# A nanobody against a RelE/StbE family toxin

The starting design was a nanobody that rested its CDR3 loop against helices and a strand of an addiction module toxin of the RelE/StbE family, from the Patescibacteria group. No binder described here was made or assayed; structures and binding effects alike were computed.

Target sequence: MQNKYFVYIPKKPRKSVIKIPQPWQKRILDVLTALETNPFLGEKMHADMADRRKIVIWPYRIIYRIKEKEGIIEVLEIDHRQNMPYK

Starting nanobody: QVQLVESGGGLVQAGDSLRLSCAASGRTFSNYAMAWFRQAPGKEREFVAAISWSSGSTYYADSVRGRFTISKDNAKNTVNLRMNSLKSEDTAIYYCAAIDFVFGPPIRRADEYDYWGQGTQVTVSS

Here is the predicted structure of the unmutated complex.
Amino acid sequence: MQNKYFVYIPKKPRKSVIKIPQPWQKRILDVLTALETNPFLGEKMHADMADRRKIVIWPYRIIYRIKEKEGIIEVLEIDHRQNMPYK
Amino acid sequence: QVQLVESGGGLVQAGDSLRLSCAASGRTFSNYAMAWFRQAPGKEREFVAAISWSSGSTYYADSVRGRFTISKDNAKNTVNLRMNSLKSEDTAIYYCAAIDFVFGPPIRRADEYDYWGQGTQVTVSS
Repeated sequence: MQNKYFVYIPKKPRKSVIKIPQPWQKRILDVLTALETNPFLGEKMHADMADRRKIVIWPYRIIYRIKEKEGIIEVLEIDHRQNMPYK
Repeated sequence: QVQLVESGGGLVQAGDSLRLSCAASGRTFSNYAMAWFRQAPGKEREFVAAISWSSGSTYYADSVRGRFTISKDNAKNTVNLRMNSLKSEDTAIYYCAAIDFVFGPPIRRADEYDYWGQGTQVTVSS
């Protein structure tokens, strides 16, 4: 049976997505929809961010984590790659 | 900016029907939800009904299921709440709210909604 995750976008990343022009905004939203049934789509991050995953939709990056017990995907950041803090 | 304007409130008698409307302006549709919340005197704002704009799926609080119907009109960018079989406990200020980028069922918590109307009073007398 396919389990469906609830994709949650907090206020800060929601404000970021609003500012992203088409067609990148739609591409980002399509990827977030796909996470509902494919939560491990993103690449595992390393070091102090090992609990997180990333997806690149150039020039943007999505960072999220999976709360498996709750069935939640929490979107942590959506931003332009050049504007994101180096980690 | 998103602006939400409610209309249709008023004084009615128990058993009556009433239709609320919420007009949204300031943007085009993209994976968002619109909802109705209500606040009775001395109570916290509570979820009433929501509609996911992209899917058209509707969601209701248990207290109104079967009596209230939420619908949307894409051409007018409006959301409507048809309230049938009104009871005195339905007396409240009804607020229209909206949230961007909802995937799956709309969130039922008022503090998650980014945009709010000024509210419209519904009073149900016995």

Numbering runs sequentially along each chain, not by an antibody scheme, and residues belong to the binder unless marked as the target's.

Phe101 lay against target Arg14, Val17, Ile18 and Leu29, while Phe103 covered target Val7, Ile9, Leu29, Leu32 and Thr33. Ile107 met target Phe6 and Tyr8 on the strand. Ile99 leaned on target Arg14, which formed salt bridges with Glu112 and Asp114. Glu112 also hydrogen-bonded to target Tyr8. Each mutant was compared with the parent sequence, meaning the best design at that point.

1. The mutant with threonine in place of Asp100, lysine in place of Gly104 and leucine in place of Pro105 was predicted to be affinity-reducing. The original residues had only grazed the target, yet the mutant could not be placed reliably. Glycine and proline have unusual backbone preferences, so their loss may have disturbed the loop's shape.

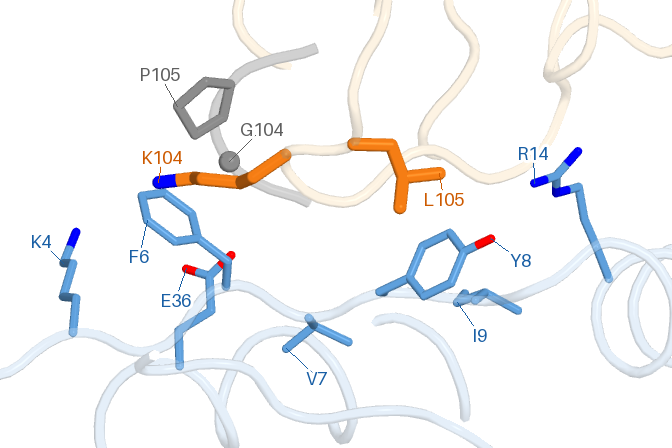
Lysine in place of Gly104 and leucine in place of Pro105 near target Phe6 and Glu36, with old side chains gray, new ones orange and target residues blue. Only one of the repeated predictions is pictured each time, with dashes for its possible hydrogen bonds; only those that persist from model to model count as bonds in the text.

2. Once tyrosine was put in place of Arg27, leucine in place of Phe101 and glutamate in place of Asp114, the modelled interaction was undermined. No dependable pose emerged. Removing the ring beside target Val17 and Ile18, or lengthening the acid paired with target Arg14, could have contributed, but the mutations were not separated.

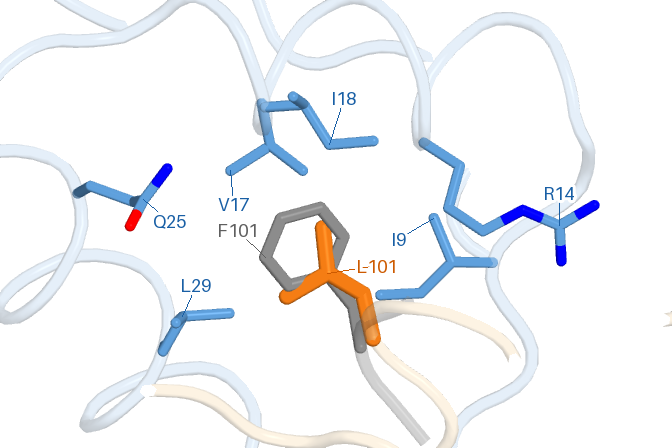
Leucine in place of Phe101, with target Arg14, Val17, Ile18 and Leu29.

3. The binding prediction for methionine in place of Tyr115 was a loss. The tyrosine had merely brushed target Ile18, so its contacts did not explain the decline or the mutant's uncertain placement.

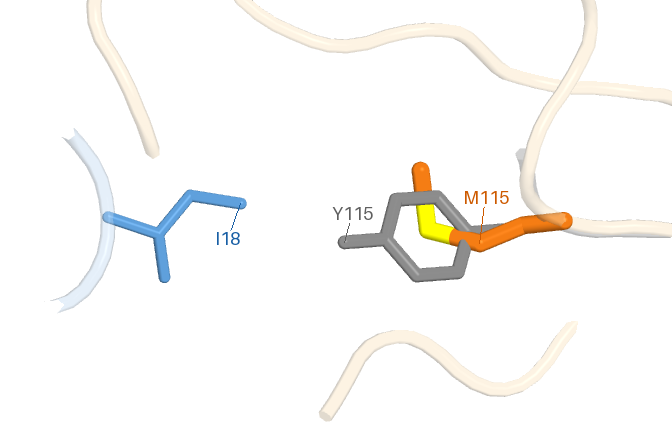
Methionine in place of Tyr115, with target Ile18.

4. With leucine in place of Asp100, isoleucine in place of Phe103 and glutamate in place of Asp111, the binder was predicted to outbind the parent sequence. Leu100 settled against target Ile18, a nonpolar neighbor probably better suited to leucine than to an acid. Ile103 kept target Val7, Leu32 and Thr33, gave up target Ile9 and Leu29, and reached target Glu36. Glu111 gained a backbone hydrogen bond with target Lys11. No mutation could be credited alone, and all three were carried forward.

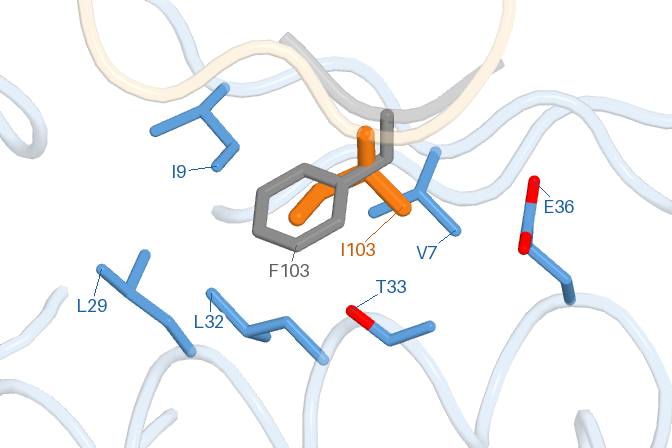
Isoleucine in place of Phe103, with target Val7, Leu32, Thr33 and Glu36.

5. The mutant with glutamine in place of Ile103 and tyrosine in place of Asp114 was computed to be strongly affinity-reducing. It had no credible pose. A polar amide on a largely nonpolar patch and the loss of a salt bridge to target Arg14 were both plausible costs.

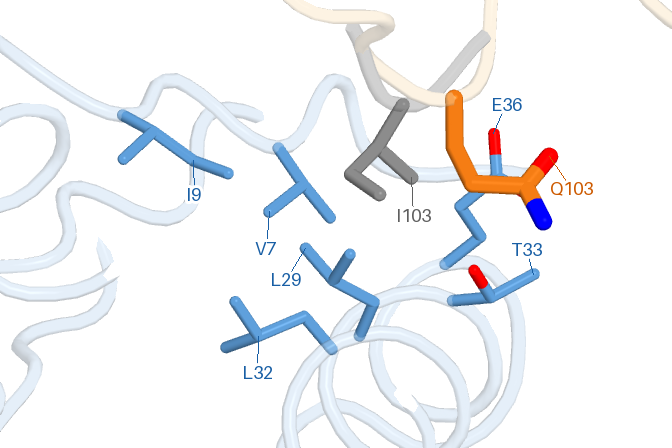
Glutamine in place of Ile103, overlaid on the parent's pose, with target Val7, Leu32 and Thr33.

6. Once alanine stood in place of Asp114, the predicted interaction was severely weakened. Alanine could not pair with target Arg14, and the binder's position became uncertain. This single mutation suggested that the salt bridge was an anchor.

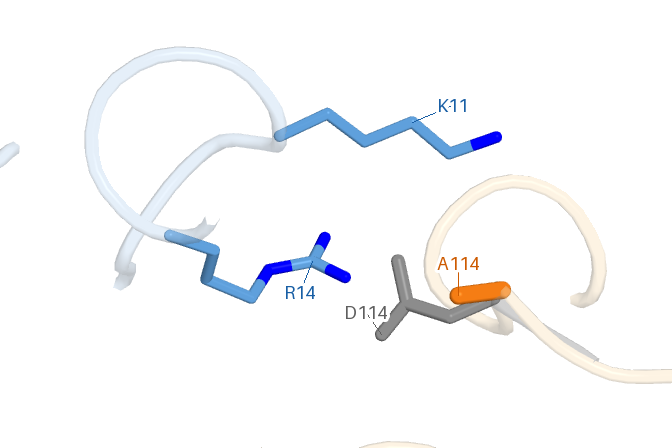
Alanine in place of Asp114, overlaid on the parent's pose, with target Lys11 and Arg14.

7. The binding prediction for asparagine in place of Leu100 and leucine in place of Phe101 was essentially no change. Asn100 still lay against target Ile18. Leu101 retained target Arg14, Val17 and Leu29, exchanging target Ile18 and Gln25 for Ile9. An aromatic ring therefore seemed dispensable here, although neither mutation was kept.

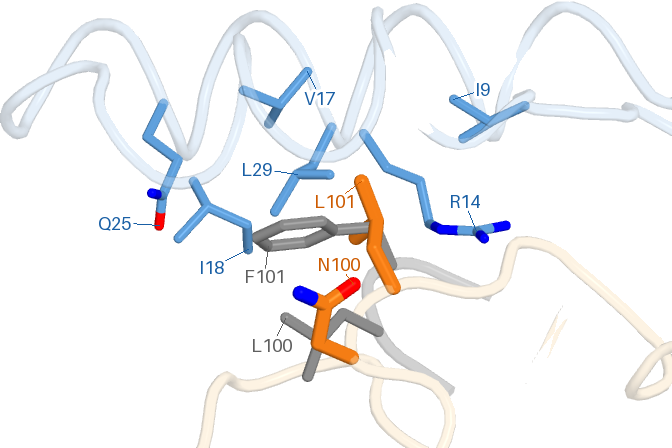
Asparagine in place of Leu100 and leucine in place of Phe101, with target Ile9, Arg14, Val17 and Ile18.

8. With aspartate in place of Asn31, leucine in place of Phe101 and phenylalanine in place of Glu112, the binder was expected to fall far short of the parent sequence. Its placement was unresolved. Since Leu101 had just been tolerated, suspicion fell on losing the polar contacts of Glu112 with target Tyr8 and Arg14, though a new charge near target Leu29 might also have hurt.

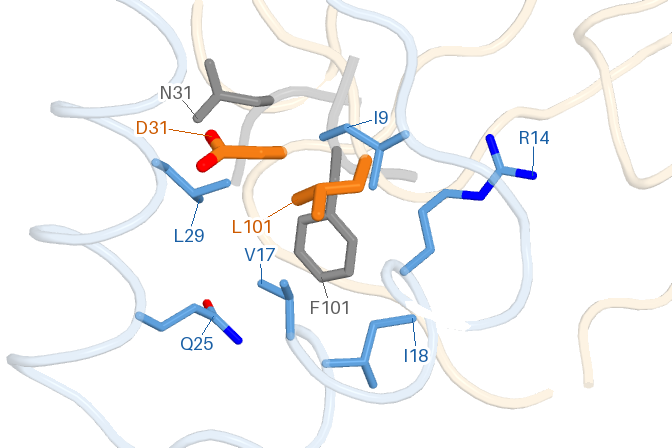
Leucine in place of Phe101 and aspartate in place of Asn31, with target Val17, Ile18 and Leu29.

9. The mutant with valine in place of Phe101 and leucine in place of Ile103 was predicted to be sharply affinity-reducing. Both original residues had made broad contact with the target helices, and no reliable pose remained. Keeping both side chains nonpolar was apparently insufficient, but this pair alone could not show which mutation mattered.

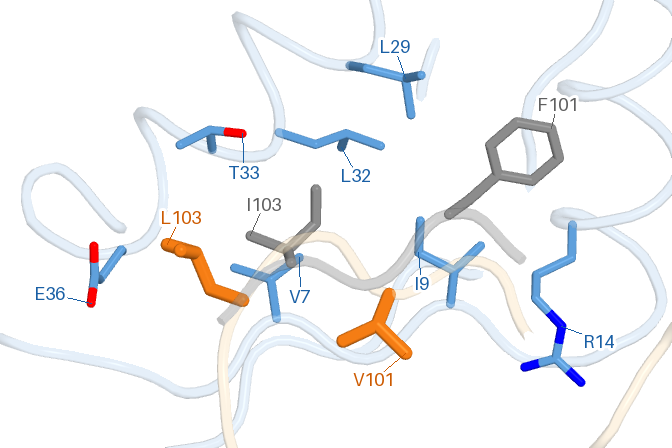
Valine in place of Phe101 and leucine in place of Ile103, with target Val7, Arg14, Leu29 and Leu32.

10. Once lysine was put in place of Glu112, the computed interaction was badly undermined. The acid that had engaged target Tyr8 and Arg14 gave way to a positive charge, which the arginine would probably repel. The mutant had no well-defined pose.

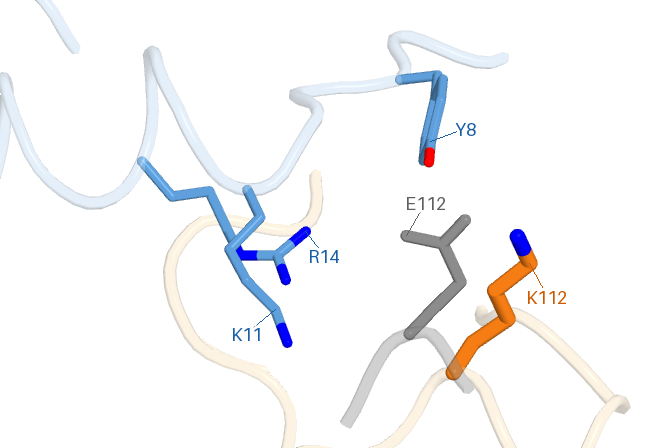
Lysine in place of Glu112, with target Tyr8, Lys11 and Arg14.

11. The binding forecast for glutamate in place of Gly104 and leucine in place of Ile107 was a loss. The binder took a different pose, in which neither new residue held a consistent contact. Leucine may have fitted target Phe6 and Tyr8 less well, or replacing glycine near target Glu36 may have strained the loop.

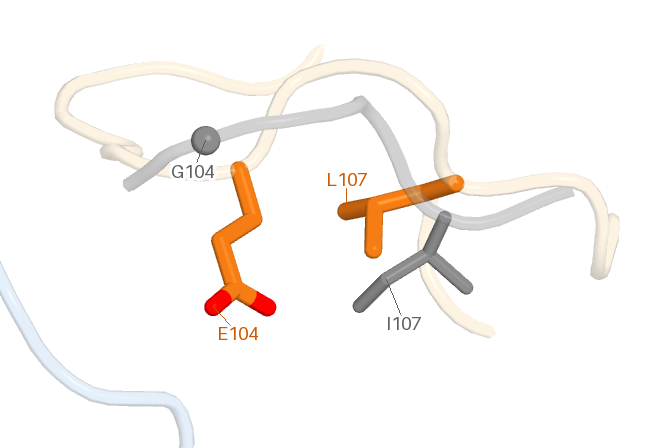
Glutamate in place of Gly104 and leucine in place of Ile107, with the parent overlaid on the mutant's pose.

12. With valine in place of Phe101, the binder was predicted to outbind the parent sequence by a wide margin, and the mutation was retained. The pose shifted, leaving Val101 only skimming target Tyr8. Arg27 gained a hydrogen bond to target Gln25, and Leu100 moved from target Ile18 to target Arg14 and Leu29. Ile103 lost target Leu32, and Ile107 lost target Tyr8. The smaller side chain probably helped by letting the loop reseat. By comparison, Leu103 now appeared to be the liability in mutant 9.

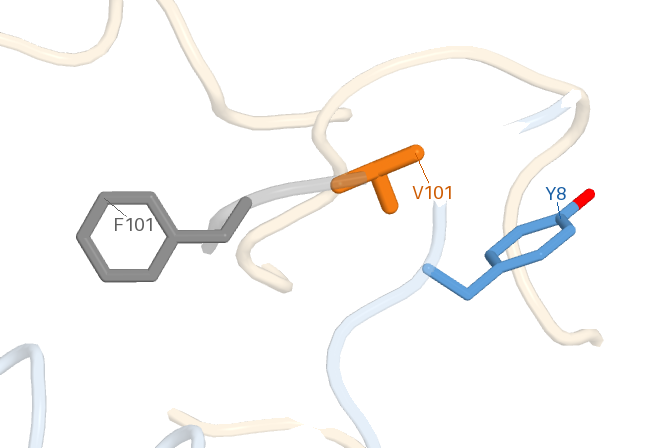
Valine in place of Phe101 near target Tyr8, with the parent overlaid on the mutant's pose.

13. The mutant with proline in place of Tyr113 was modelled as strongly affinity-reducing. The tyrosine had held no lasting contact, whereas Pro113 made a backbone hydrogen bond with target Lys11, and Glu112 regained its bond to target Tyr8. However, the shifted pose cost Arg27 its bond to target Gln25, Leu100 its contact with target Leu29, and Val102 its contact with target Val7. The contacts alone did not account for so large a decline.

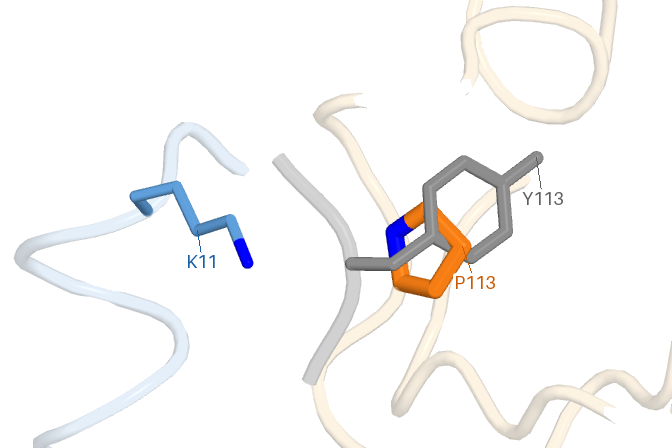
Proline in place of Tyr113, with target Lys11.

14. Once serine stood in place of Phe29 and proline in place of Tyr113, the predicted interaction was strengthened, and both mutations were carried forward. Ser29, in CDR1, lightly touched target Ile18, Gln25 and Leu29, whereas phenylalanine had made no steady contact. The pose shifted, with the same losses and the same Pro113 bond as in mutant 13. This time, however, Arg27 hydrogen-bonded to the backbone of target Ile18, Leu100 returned to that residue, and Val101 met target Ile9. Serine thus rescued the proline mutant, perhaps by letting CDR1 settle differently, but it was never tried alone.

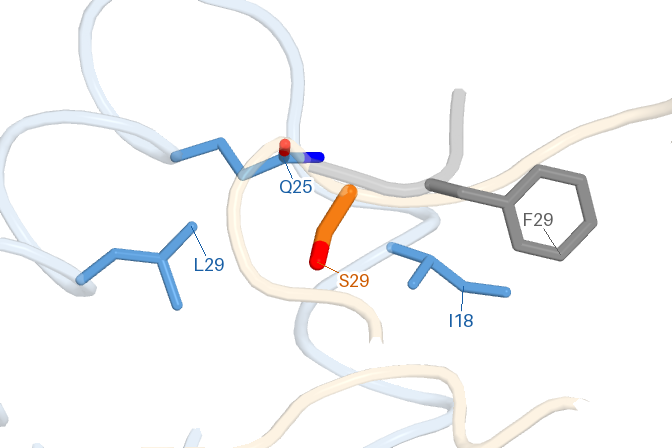
Serine in place of Phe29 near target Ile18, Gln25 and Leu29, with the parent overlaid on the mutant's pose.

15. The binding prediction for glutamine in place of Asp114 was a large loss. Aspartate had lain against target Arg14 in a salt bridge, and without it no trustworthy pose was found. Glutamine can hydrogen-bond but is neutral and longer, so charge, reach or both probably mattered.

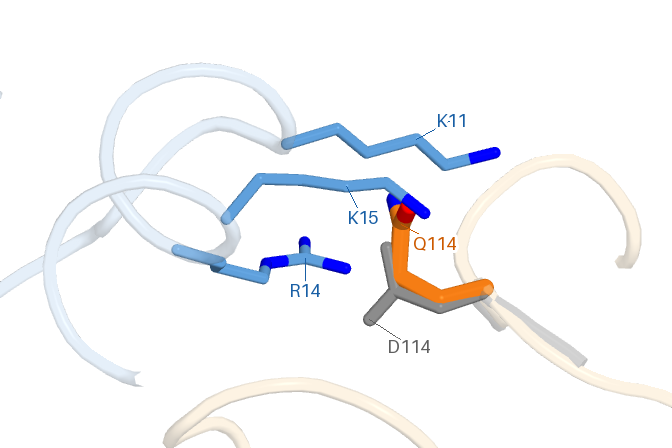
Glutamine in place of Asp114, overlaid on the parent's pose, with target Lys11, Arg14 and Lys15.

16. With glycine in place of Ser29, proline in place of Ser30 and arginine in place of Glu112, the binder was expected to bind far more weakly than the parent sequence. It could not be positioned with confidence. The serines had made only glancing contacts, so charge reversal beside target Arg14 was the likeliest cause, as in mutant 10, although an altered CDR1 backbone could have contributed.

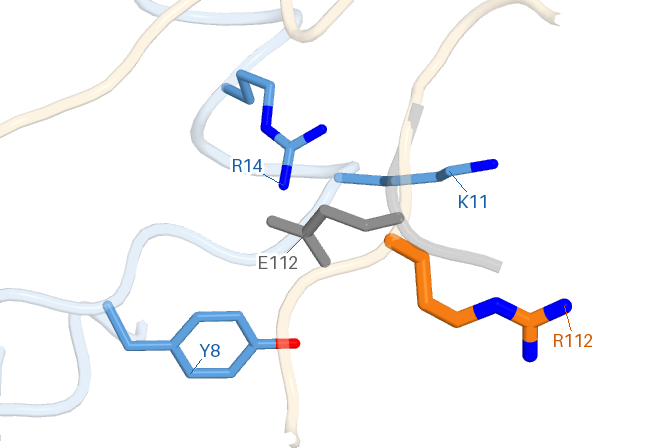
Arginine in place of Glu112, with target Tyr8, Lys11 and Arg14.

The best design was mutant 14, which had a confidently modelled interface and was predicted to bind far better than the start. It had acquired Ser29, Leu100, Val101, Ile103, Glu111 and Pro113.

Final nanobody: QVQLVESGGGLVQAGDSLRLSCAASGRTSSNYAMAWFRQAPGKEREFVAAISWSSGSTYYADSVRGRFTISKDNAKNTVNLRMNSLKSEDTAIYYCAAILVVIGPPIRRAEEPDYWGQGTQVTVSS

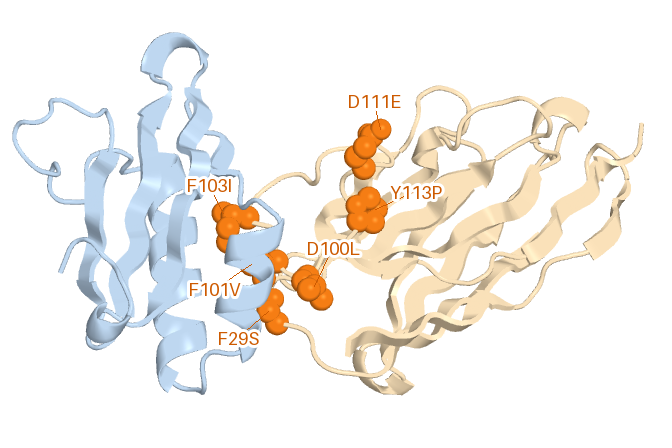
The whole final complex, with the target pale blue, the binder pale orange and side chains that differ from the start as orange spheres.

The predictions favored a binder that held target Arg14 with two acids, Glu112 and Asp114, and surrounded that anchor with aliphatic side chains. Ile99 lay on target Arg14, Leu100 on target Ile18, and a compact Val101 among target Ile9, Arg14 and Val17. Ile103 covered the patch around target Val7 and Leu32, and Ile107 met target Phe6 and Tyr8. Hydrogen bonds involving the backbone completed the site, linking Glu111 and Pro113 to target Lys11 and Arg27 to target Ile18.

The predictions disfavored removing either anchoring acid, reversing the charge at 112, putting methionine at 115, or introducing Pro113 without Ser29. Mutants that replaced Ile103, Gly104, Pro105 or Ile107 also fared worse, even with leucine for isoleucine, although each carried more than one mutation.